# An antibody Fv against ribosomal RNA large subunit methyltransferase H

We start with an antibody Fv, modelled against ribosomal RNA large subunit methyltransferase H from Candidatus Glassbacteria.

Starting design: VH: DVQLQESGPSLVKPSQTLSLTCSVTGDSNSRARRSWIRKFPGNRLEYMGAVDYKGDTDYNPSLKSRISITRDTSKNQYYLDLNSVTTEDTATYYCANGGLRYWGQGTLVTVSA VL: DIVLTQSPATLSVTPGNSVSLSCRASQSDDFVIHWYQQKSHESPRLLIKIDNVPTSGIPSRFRGRGRGTRFRLSINSVETEDFGMYFCQQDLERPKTFGGGTKLEIK

Target, possibly a single domain of the protein: MFYRNPVEKFRLLSAQEQAGRGRSDVEIVIVCVGRVRENNLTALCHDYAGRIERCGHAVKVIEVKEEPGGRPDDLVVGRESARLAERIPAGAWTVAMDLRGQVMTSRKFAAGFGRLVERGTRSVCFLIGGPLGLSADLLASCRQRLALSRMTLTHEMARLLLLEQLYRANTIIRGEPYHK

Predicted structure:
């Protein structure tokens, strides 16, 4: 068992951390259209998911099938959104990832997430659409619409950045030095 | 709606331990964070600390040597113990829930000889 | 600790008029501010969270704003039920701290 200090980064689980691993504070579910194909992006997503789990939350990434190319946009968006919606946990706090959603600072994102934890929320579900985004009906049904940036992101980069921001939010909540 | 009720003695002698109970009723989420706050004469509020559903605590550093917050999920109660009190601990004590969303009505505790 | 200074200490207003309550932080950080109302013989009531997000059921005449070290709670067209104490509270910097309060009273 290793001391927790700036140079000892992982593998150390305190008795308190071990007690928390069997009962997460929140289940974070990320439902995405398509998969991440690039090996470095996959590795980074796994790394940040693992970091979030060591903060005491469960992380579950669910990939749904993208529509084949060459189909009408409305059909693609509708079919992909229906697949995303089928994977939303019952009673989850739903967050649609949408370019036209609210942009916020990392501290405001952390404060919002922290309040969900403090209220005892069981699961938070983030929805990441394909290149054509999410249907209007799915957007309207979500509790929150969030934009990581006004700039367009690929769904692969959106997944990575969301995971990084979730980790960052937890470091802000916990008072750790990652966020500057 | 969630309702919280503080109970315990209204008078405590210096150097003793102040012990309060918060009873939670209504459709409360048992996973919600349970907090204690006090209001001194002159309307100054101080966040004292909290306990989560796993029993993990977060205390105001100014009180860390004297405070203990615990919970009993089976009774839907949580507790404040503040050791070695002085007259400066005279305040109205509130329990609160869910990011300070829901508050008890408060109980005045006077510390005097 | 972050010190929050609320001003004025007392604000007298005729119902129907609008007011703005000030909360100033001792340090320039990106903390978030919550606002509470406490009427006589009642518990505090969370009005506005995370600078500008009203709690469910809060009338639209209450609006929060601010950045840096300066934050405000606006009450447009004050109603008789609005009189009481108002507190700001900062979050994300440990420990959580409260301002000294502003008493809103009838003129």
């Amino acid at each position: 068992m290793f001391y927790r200090n700036p140079v000892e980064k992982f593998r150390l689980l305190s008795a308190q951390e071990q007690a928390g691993r069997g009962r997460s504070d929140v289940e974070i579910v990320i439902v995405c259209v398509g998969r991440v194909r690039e090996n470095n992006l996959t590795a980074l997503c796994h790394d940040y998911a693992g970091r979030i789990e060591r903060c005491g939350h469960a992380v579950k990434v669910i990939e749904v099938k993208e529509e084949p190319g060459g189909r009408p946009d409305d059909l693609v968006v509708g079919r992909e959104s229906a697949r995303l919606a089928e994977r939303i946990p019952a009673g989850a706090w739903t967050v649609a990832m949408d370019l036209r959603g609210q942009v916020m600072t990392s501290r405001k994102f952390a404060a919002g997430f922290g309040r969900l934890v403090e209220r005892g929320t069981r699961s938070v579900c983030f929805l990441i659409g394909g290149p054509l985004g999410l249907s209007a009906d799915l957007l309207a049904s979500c509790r929150q619409r969030l934009a990581l940036s006004r700039m367009t992101l690929t769904h692969e980069m959106a997944r990575l950045l969301l995971l990084e921001q979730l980790y960052r939010a937890n470091t802000i909540i916990r008072g750790e030095p990652y966020h500057k | 709606d969630v309702q919280l009720q503080e109970s315990g003695p209204s008078l405590v002698k210096p150097s003793q331990t102040l012990s309060l109970t918060c009873s939670v009723t209504g459709d409360s989420n048992s996973r919600a964070r349970r907090s204690w706050i006090r209001k001194f004469p002159g309307n100054r509020l101080e966040y004292m600390g909290a306990v989560d559903y796993k029993g993990d605590t977060d205390y105001n550093p100014s009180l860390k040597s004297r405070i203990s917050i615990t919970r009993d999920t089976s009774k839907n109660q949580y507790y404040l113990d503040l050791n070695s009190v002085t007259t400066e601990d005279t305040a109205t004590y509130y329990c609160a829930n869910g990011g300070l969303r829901y508050w008890g009505q408060g109980t005045l505790v006077t510390v005097s000889a | 600790d972050i010190v929050l200074t609320q001003s004025p200490a007392t604000l007298s207003v005729t119902p129907g008029n609008s007011v703005s309550l000030s909360c100033r932080a001792s340090q320039s950080d990106d903390f978030v501010i919550h606002w509470y109302q406490q009427k006589s013989h009642e518990s505090p009531r969370l009005l506005i969270k995370i600078d500008n997000v009203p709690t469910s059921g809060i009338p639209s005449r209450f609006r929060g704003r601010g950045r840096g070290t300066r934050f405000r709670l606006s009450i447009n067209s004050v109603e008789t039920e609005d009189f009481g104490m108002y507190f700001c509270q900062q979050d994300l910097e440990r420990p959580k701290t409260f301002g000294g309060g502003t008493k809103l009273e009838i003129k």

Every structure and outcome here is a computed prediction, with no experiment behind it. Binder residues carry H: or L: for the heavy or light chain, and target residues have no prefix. Numbering runs sequentially along each chain, without an antibody scheme.

The Fv sits across the target helix that runs from Arg107 to Arg119. The light chain covers Ala111 and meets Arg107 and Lys108 with acidic side chains. Further along, H:Arg33 and L:Lys96 form salt bridges with Glu118. The heavy chain also reaches a neighbouring target loop, Arg23 to Asp25.

We compare each variant with the parent, meaning the best design so far.

## The Asp25 loop and the helix face

We begin with H:Y53Q. The tyrosine hydrogen-bonds to the backbone of Arg23 and Ser24 and rests against Asp25. The variant is a far poorer predicted binder, and it cannot be placed reliably on the target. Glutamine may lack the reach or bulk this spot needs.

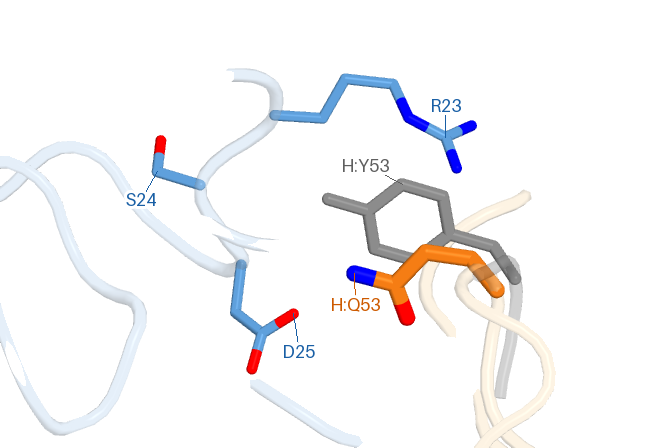
H:Y53Q laid onto the parent's pose, with the old side chain gray, the new one orange, and target residues Arg23, Ser24 and Asp25 blue. In every panel, a dashed line is a polar contact in that particular model; only those that persist from model to model count as bonds in the text.

On the helix face, L:V32Y replaces a valine that touches Lys108 and Ala111. This is predicted to diminish binding. The tyrosine keeps only Lys108, and the Fv shifts. Arg115 gains a salt bridge to L:Asp91 but loses its contacts with H:Gly99 and L:Lys49. The ring is probably too large to sit where valine does.

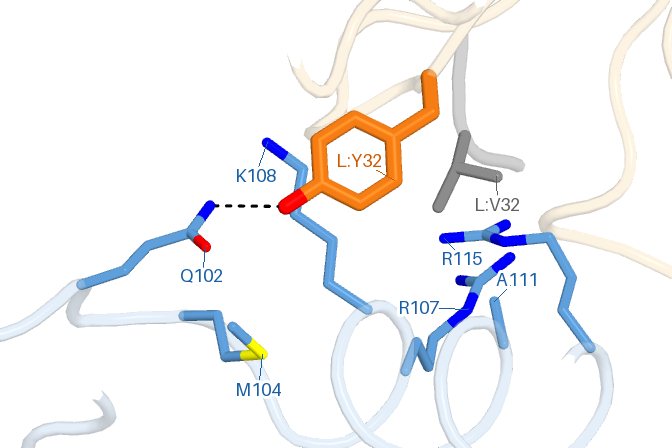
L:V32Y with target residues including Lys108, Ala111 and Arg115.

Nearby, L:I50Y changes an isoleucine lying against Lys108, Ala111 and Arg115. We get a much poorer predicted binder, with no dependable pose. A compact hydrophobic side chain suits the flat patch that Ala111 offers, and tyrosine plausibly crowds it.

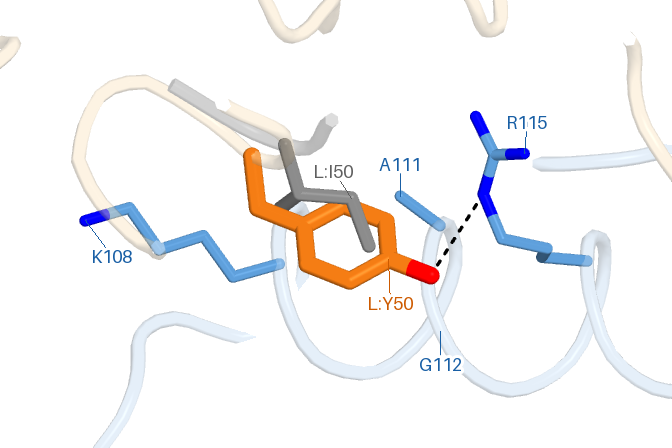
L:I50Y with Lys108, Ala111, Gly112 and Arg115.

Back at the loop, H:Y53R puts arginine in place of the tyrosine that touches Arg23, Ser24 and Asp25. Predicted binding is about the same, so the parent stays. Arginine only grazes Ser24 and Asp25, which means the tyrosine's contacts cannot by themselves explain the glutamine result. Side-chain size may matter more.

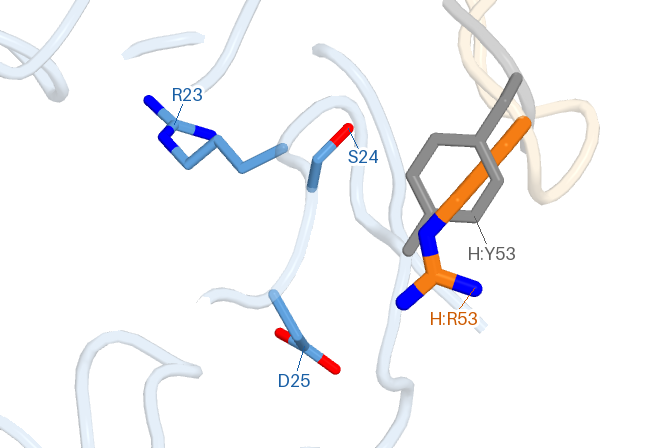
H:Y53R beside Arg23, Ser24 and Asp25.

## Around Arg115, Glu118 and the adjoining loop

Now take L:K49I, in the framework. The lysine leans on Arg115, with its positive charge near both Arg115 and Arg119. The mutation is predicted to boost binding, and this variant becomes the parent. Isoleucine still lies against Arg115, though elsewhere H:Tyr53 stops resting on Asp25. The likely benefit is that the packing survives while the repulsion goes.

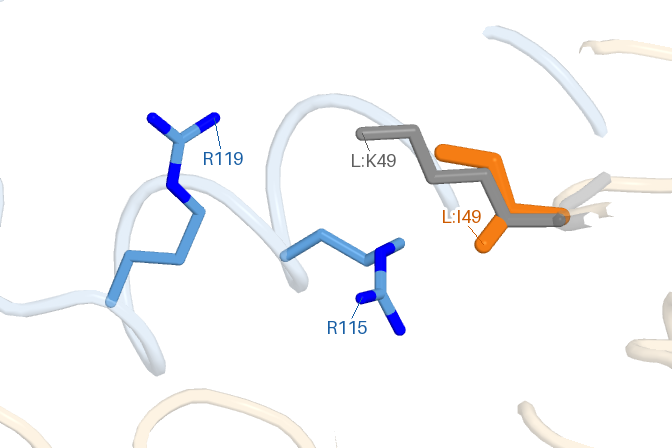
L:K49I with Arg115 and Arg119.

H:D52Y alters an aspartate that has no consistent target contact in this parent. The result is a poorer predicted binder. Tyrosine finds no lasting partner either, so the contacts leave the loss unexplained.

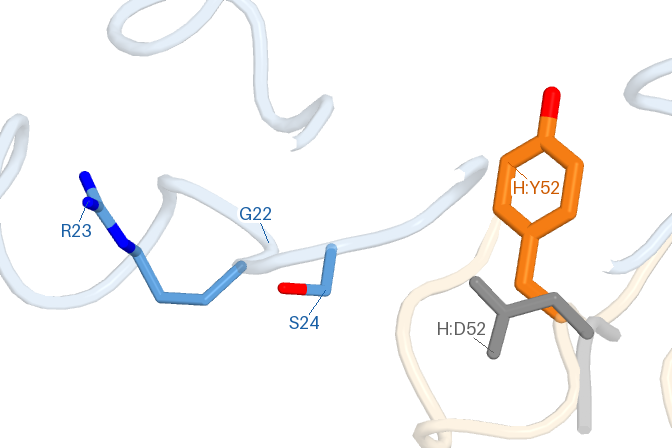
H:D52Y near Gly22, Arg23 and Ser24.

With H:R33K we change an arginine that holds Glu118 through packing, a salt bridge and a hydrogen bond between backbones. Predicted binding hardly moves, and we keep the parent. Lysine retains the packing and the backbone bond. The salt bridge goes, as does the bond from H:Arg31 to the Gly120 backbone, which suggests that neither is essential.

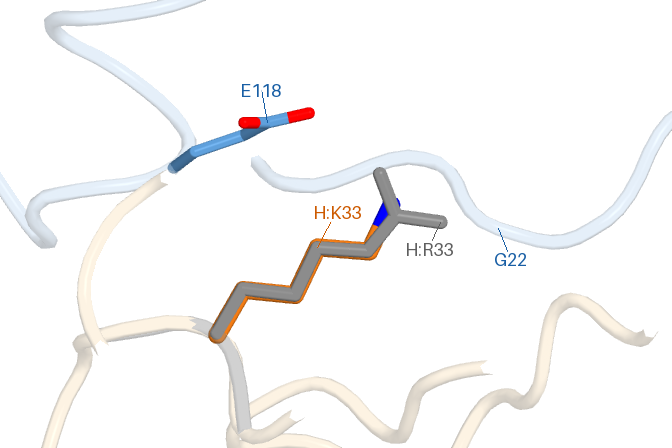
H:R33K with Gly22 and Glu118, the parent laid onto the new pose.

## The CDR3 loops along the helix

L:L92G removes a leucine side chain that contacts Arg107, Ala111 and Ile172. This is a better predicted binder, and we carry the mutation forward alongside L:K49I. Glycine merely brushes Ala111, but the Fv shifts, and L:Asp29 now lies against Lys108 in a salt bridge. H:Arg31 gains a bond to the Ser24 backbone, while heavy-chain bonds to the backbones of Asp25, Arg119 and Gly120 are lost. Losing the side chain, or gaining glycine's flexibility, may let the whole binder settle differently.

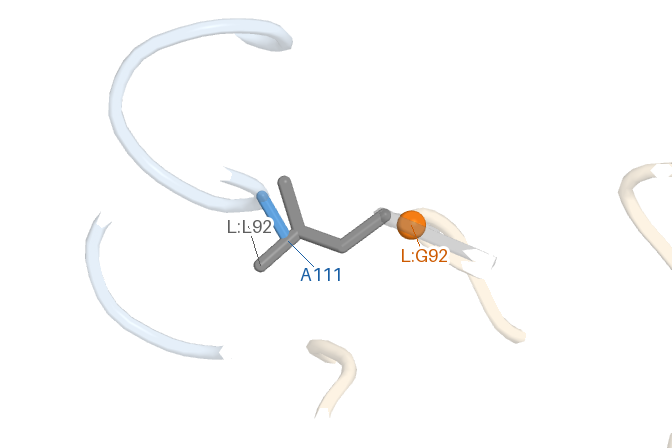
L:L92G beside Ala111, the parent laid onto the new pose.

In the heavy-chain CDR3, H:G99K adds a side chain to a glycine whose backbone hydrogen-bonds to Arg115. It is predicted to diminish binding sharply, and no trustworthy pose emerges. Lysine probably brings both crowding and repulsion to a site beside Arg115 and Arg119.

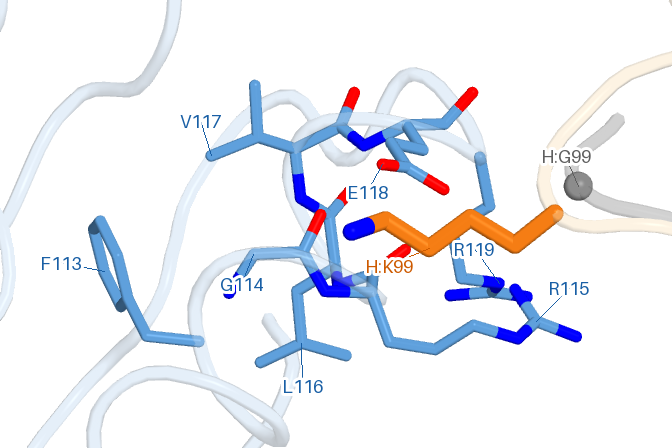
H:G99K laid onto the parent's pose, with target residues Phe113 through Arg119.

## The flanks at Gln102 and Asp25

L:N52Y replaces an asparagine that just skims Gln102. Predicted binding is essentially unchanged, and the mutation is not kept. The tyrosine lies against Gln102 and Gln144 and hydrogen-bonds to the Arg145 backbone, while H:Arg31 regains its bond to the Asp25 backbone. Added contacts need not bring a gain, perhaps because these polar groups are equally well served by water.

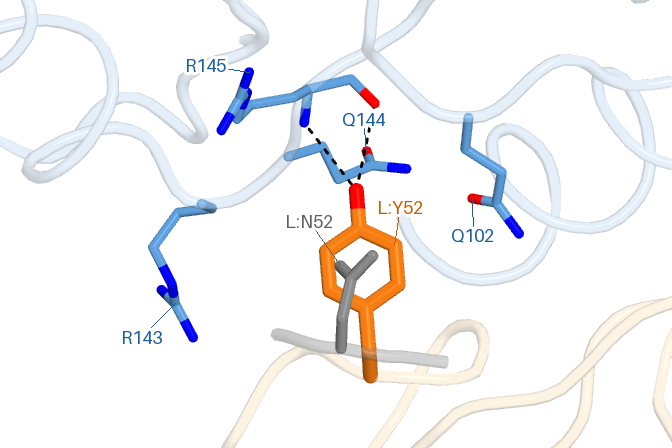
L:N52Y with Gln102, Arg143, Gln144 and Arg145.

On the other flank, H:K54Y exchanges a lysine that forms a salt bridge with Asp25. The variant is a far poorer predicted binder. Its placement is too uncertain for us to read contacts, but a neutral tyrosine cannot supply the charge pair, and that is the likely cost.

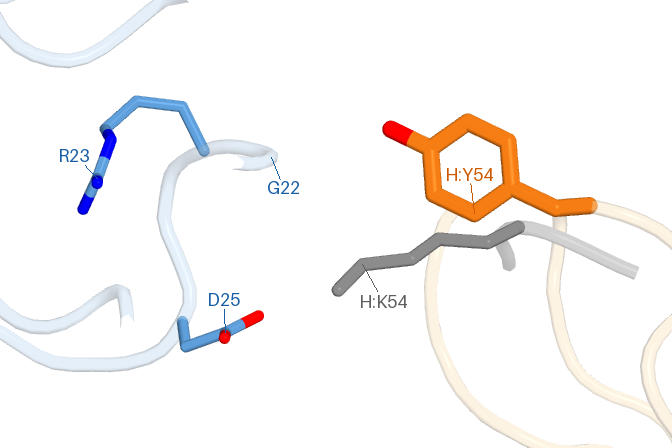
H:K54Y laid onto the parent's pose, with Gly22, Arg23 and Asp25.

Next door, H:Y53R comes up again, now in a parent whose tyrosine hydrogen-bonds to Asp25 and the Arg23 backbone. Predicted binding stays level, and the tyrosine remains. Arginine makes no persistent contact, but H:Arg31 picks up the Asp25 backbone and rests on Gly120, which may compensate.

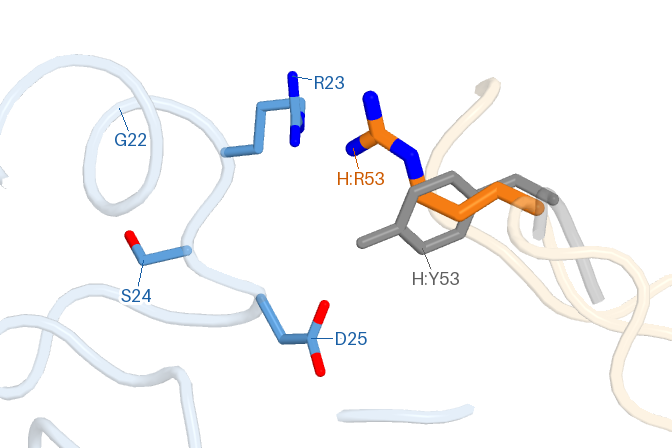
H:Y53R with Gly22, Arg23, Ser24 and Asp25.

## CDR-L2 and Lys108

Consider L:D51Y, at an aspartate that hydrogen-bonds to Gln102 and forms a salt bridge with Lys108. The mutation is predicted to diminish binding greatly. Tyrosine rests against Gln102 but makes neither polar interaction, and Lys108 also loses its bond to the L:Phe31 backbone. Either the added bulk or the missing charge could be responsible.

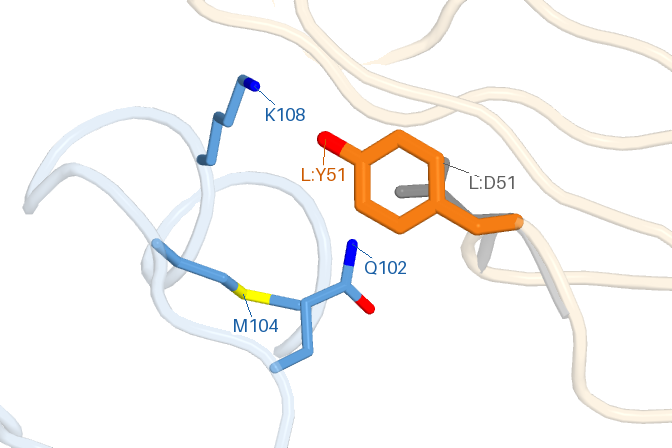
L:D51Y with Gln102, Met104 and Lys108.

L:D51T swaps that same partner of Gln102 and Lys108 for a small, neutral, polar residue. This too is a much poorer predicted binder. Threonine has no stable hold on the target, and the pose moves. Hydrogen bonds are lost between L:Phe31 and Lys108, H:Arg31 and Ser24, and H:Tyr53 and Asp25. Since large and small replacements both suffer, the carboxylate is probably what matters.

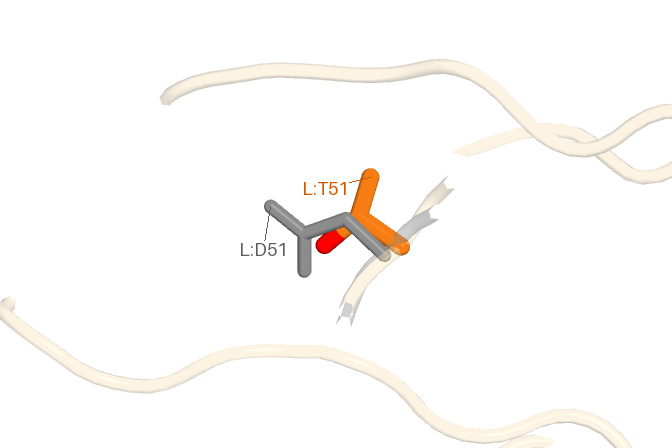
L:D51T, the parent laid onto the new pose, with no target residue close enough to draw.

One position along, L:N52D turns the asparagine at the edge of Gln102 into an acid. Predicted binding falls steeply. The aspartate does form a salt bridge with Lys108, but the Fv shifts and L:Asp29 no longer lies against that lysine. The heavy chain trades its bond to the Ser24 backbone for bonds to the backbones of Asp25, Arg119 and Gly120. The extra acid may compete for a lysine that already has good partners.

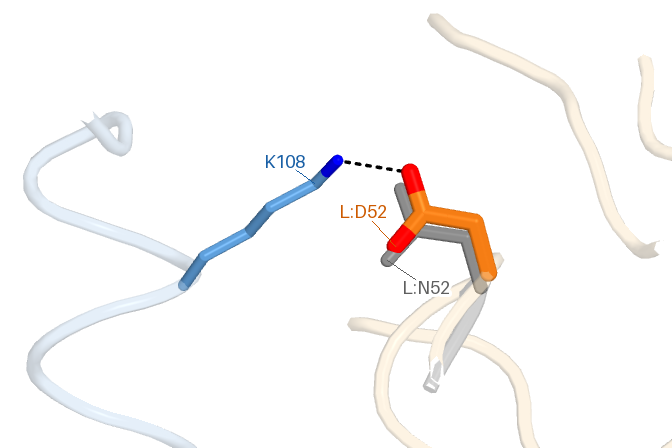
L:N52D beside Lys108, the parent laid onto the new pose.

## The helix at Glu118 and Arg107

H:R33L puts a hydrophobic residue in place of the arginine that meets Glu118 by charge, packing and a backbone bond. The variant is a comparable predicted binder, and the parent stands. Like lysine, leucine keeps the packing and backbone bond without the salt bridge. Charge seems dispensable here, possibly because L:Lys96 also pairs with Glu118.

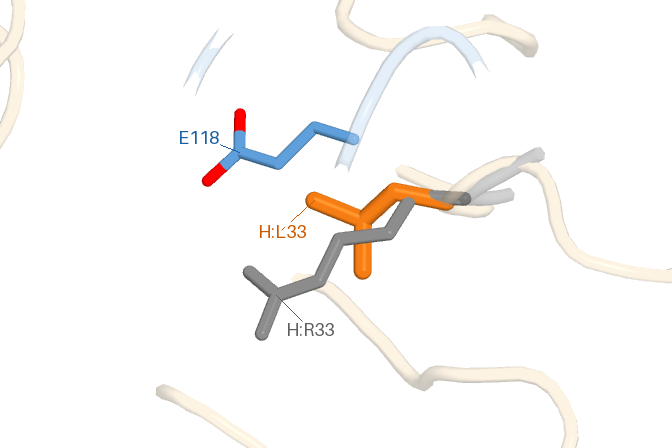
H:R33L beside Glu118.

L:G92A adds a methyl group to the glycine that lightly touches Ala111. It is predicted to diminish binding by a wide margin. The alanine's backbone hydrogen-bonds to Arg107 and the heavy chain regains some earlier contacts, but the pose shifts and L:Asp29 loses its packing and salt bridge with Lys108. Leucine and alanine both go without that pairing, so it may depend on the space or backbone freedom that glycine allows.

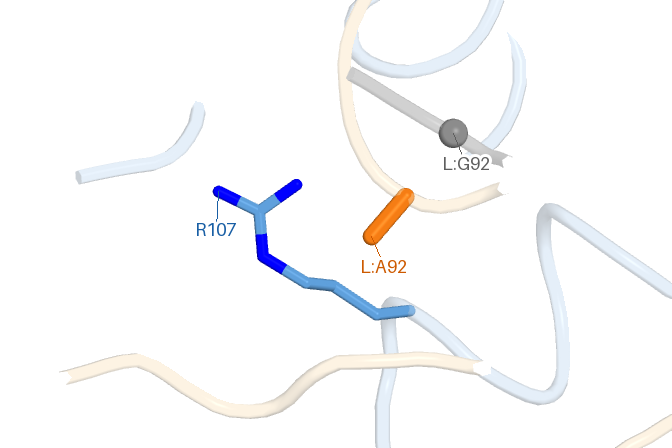
L:G92A beside Arg107, the parent laid onto the new pose.

## The interface as a whole

The best design carries L:K49I + L:L92G. It is a far better predicted binder than the start, and its interface is modelled with confidence.

Final design: VH: DVQLQESGPSLVKPSQTLSLTCSVTGDSNSRARRSWIRKFPGNRLEYMGAVDYKGDTDYNPSLKSRISITRDTSKNQYYLDLNSVTTEDTATYYCANGGLRYWGQGTLVTVSA VL: DIVLTQSPATLSVTPGNSVSLSCRASQSDDFVIHWYQQKSHESPRLLIIIDNVPTSGIPSRFRGRGRGTRFRLSINSVETEDFGMYFCQQDGERPKTFGGGTKLEIK

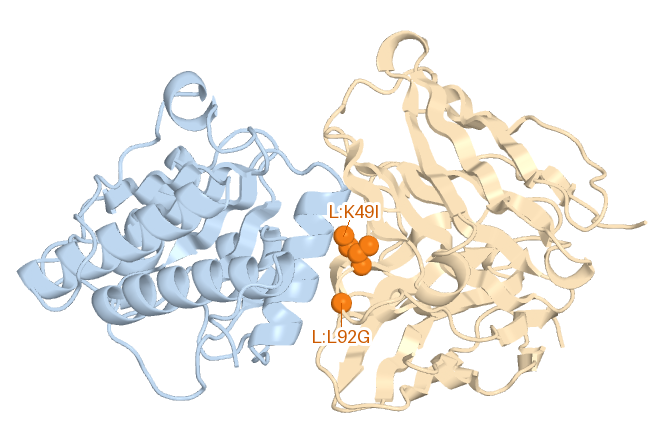
The whole final complex, with the target pale blue, the binder pale orange and the changes L:K49I + L:L92G as orange spheres.

So what does this target want? Around Lys108, the predictions favor the acids L:Asp29 and L:Asp51, with L:Gly92 apparently allowing the Fv to sit so that both engage. Along the helix, they favor compact hydrophobic residues. In the final design, L:Val32 covers Ala111 and Gly112, L:Ile50 meets Trp93, Gly112 and Leu116, and L:Ile49 rests on Trp93.

On the heavy chain, they favor a positive H:Lys54 opposite Asp25 and a bare H:Gly99 beside Arg115. H:Arg33 can give way to lysine or leucine, which preserve its backbone bond and packing with Glu118. H:Tyr53 tolerates arginine but not glutamine.

The predictions argue against lysine close to Arg115, tyrosine in place of L:Val32, L:Ile50 or H:Asp52, an extra acid in place of L:Asn52, and even a methyl group on L:Gly92. They favor the way the whole Fv settles on the helix over contacts added at any one position.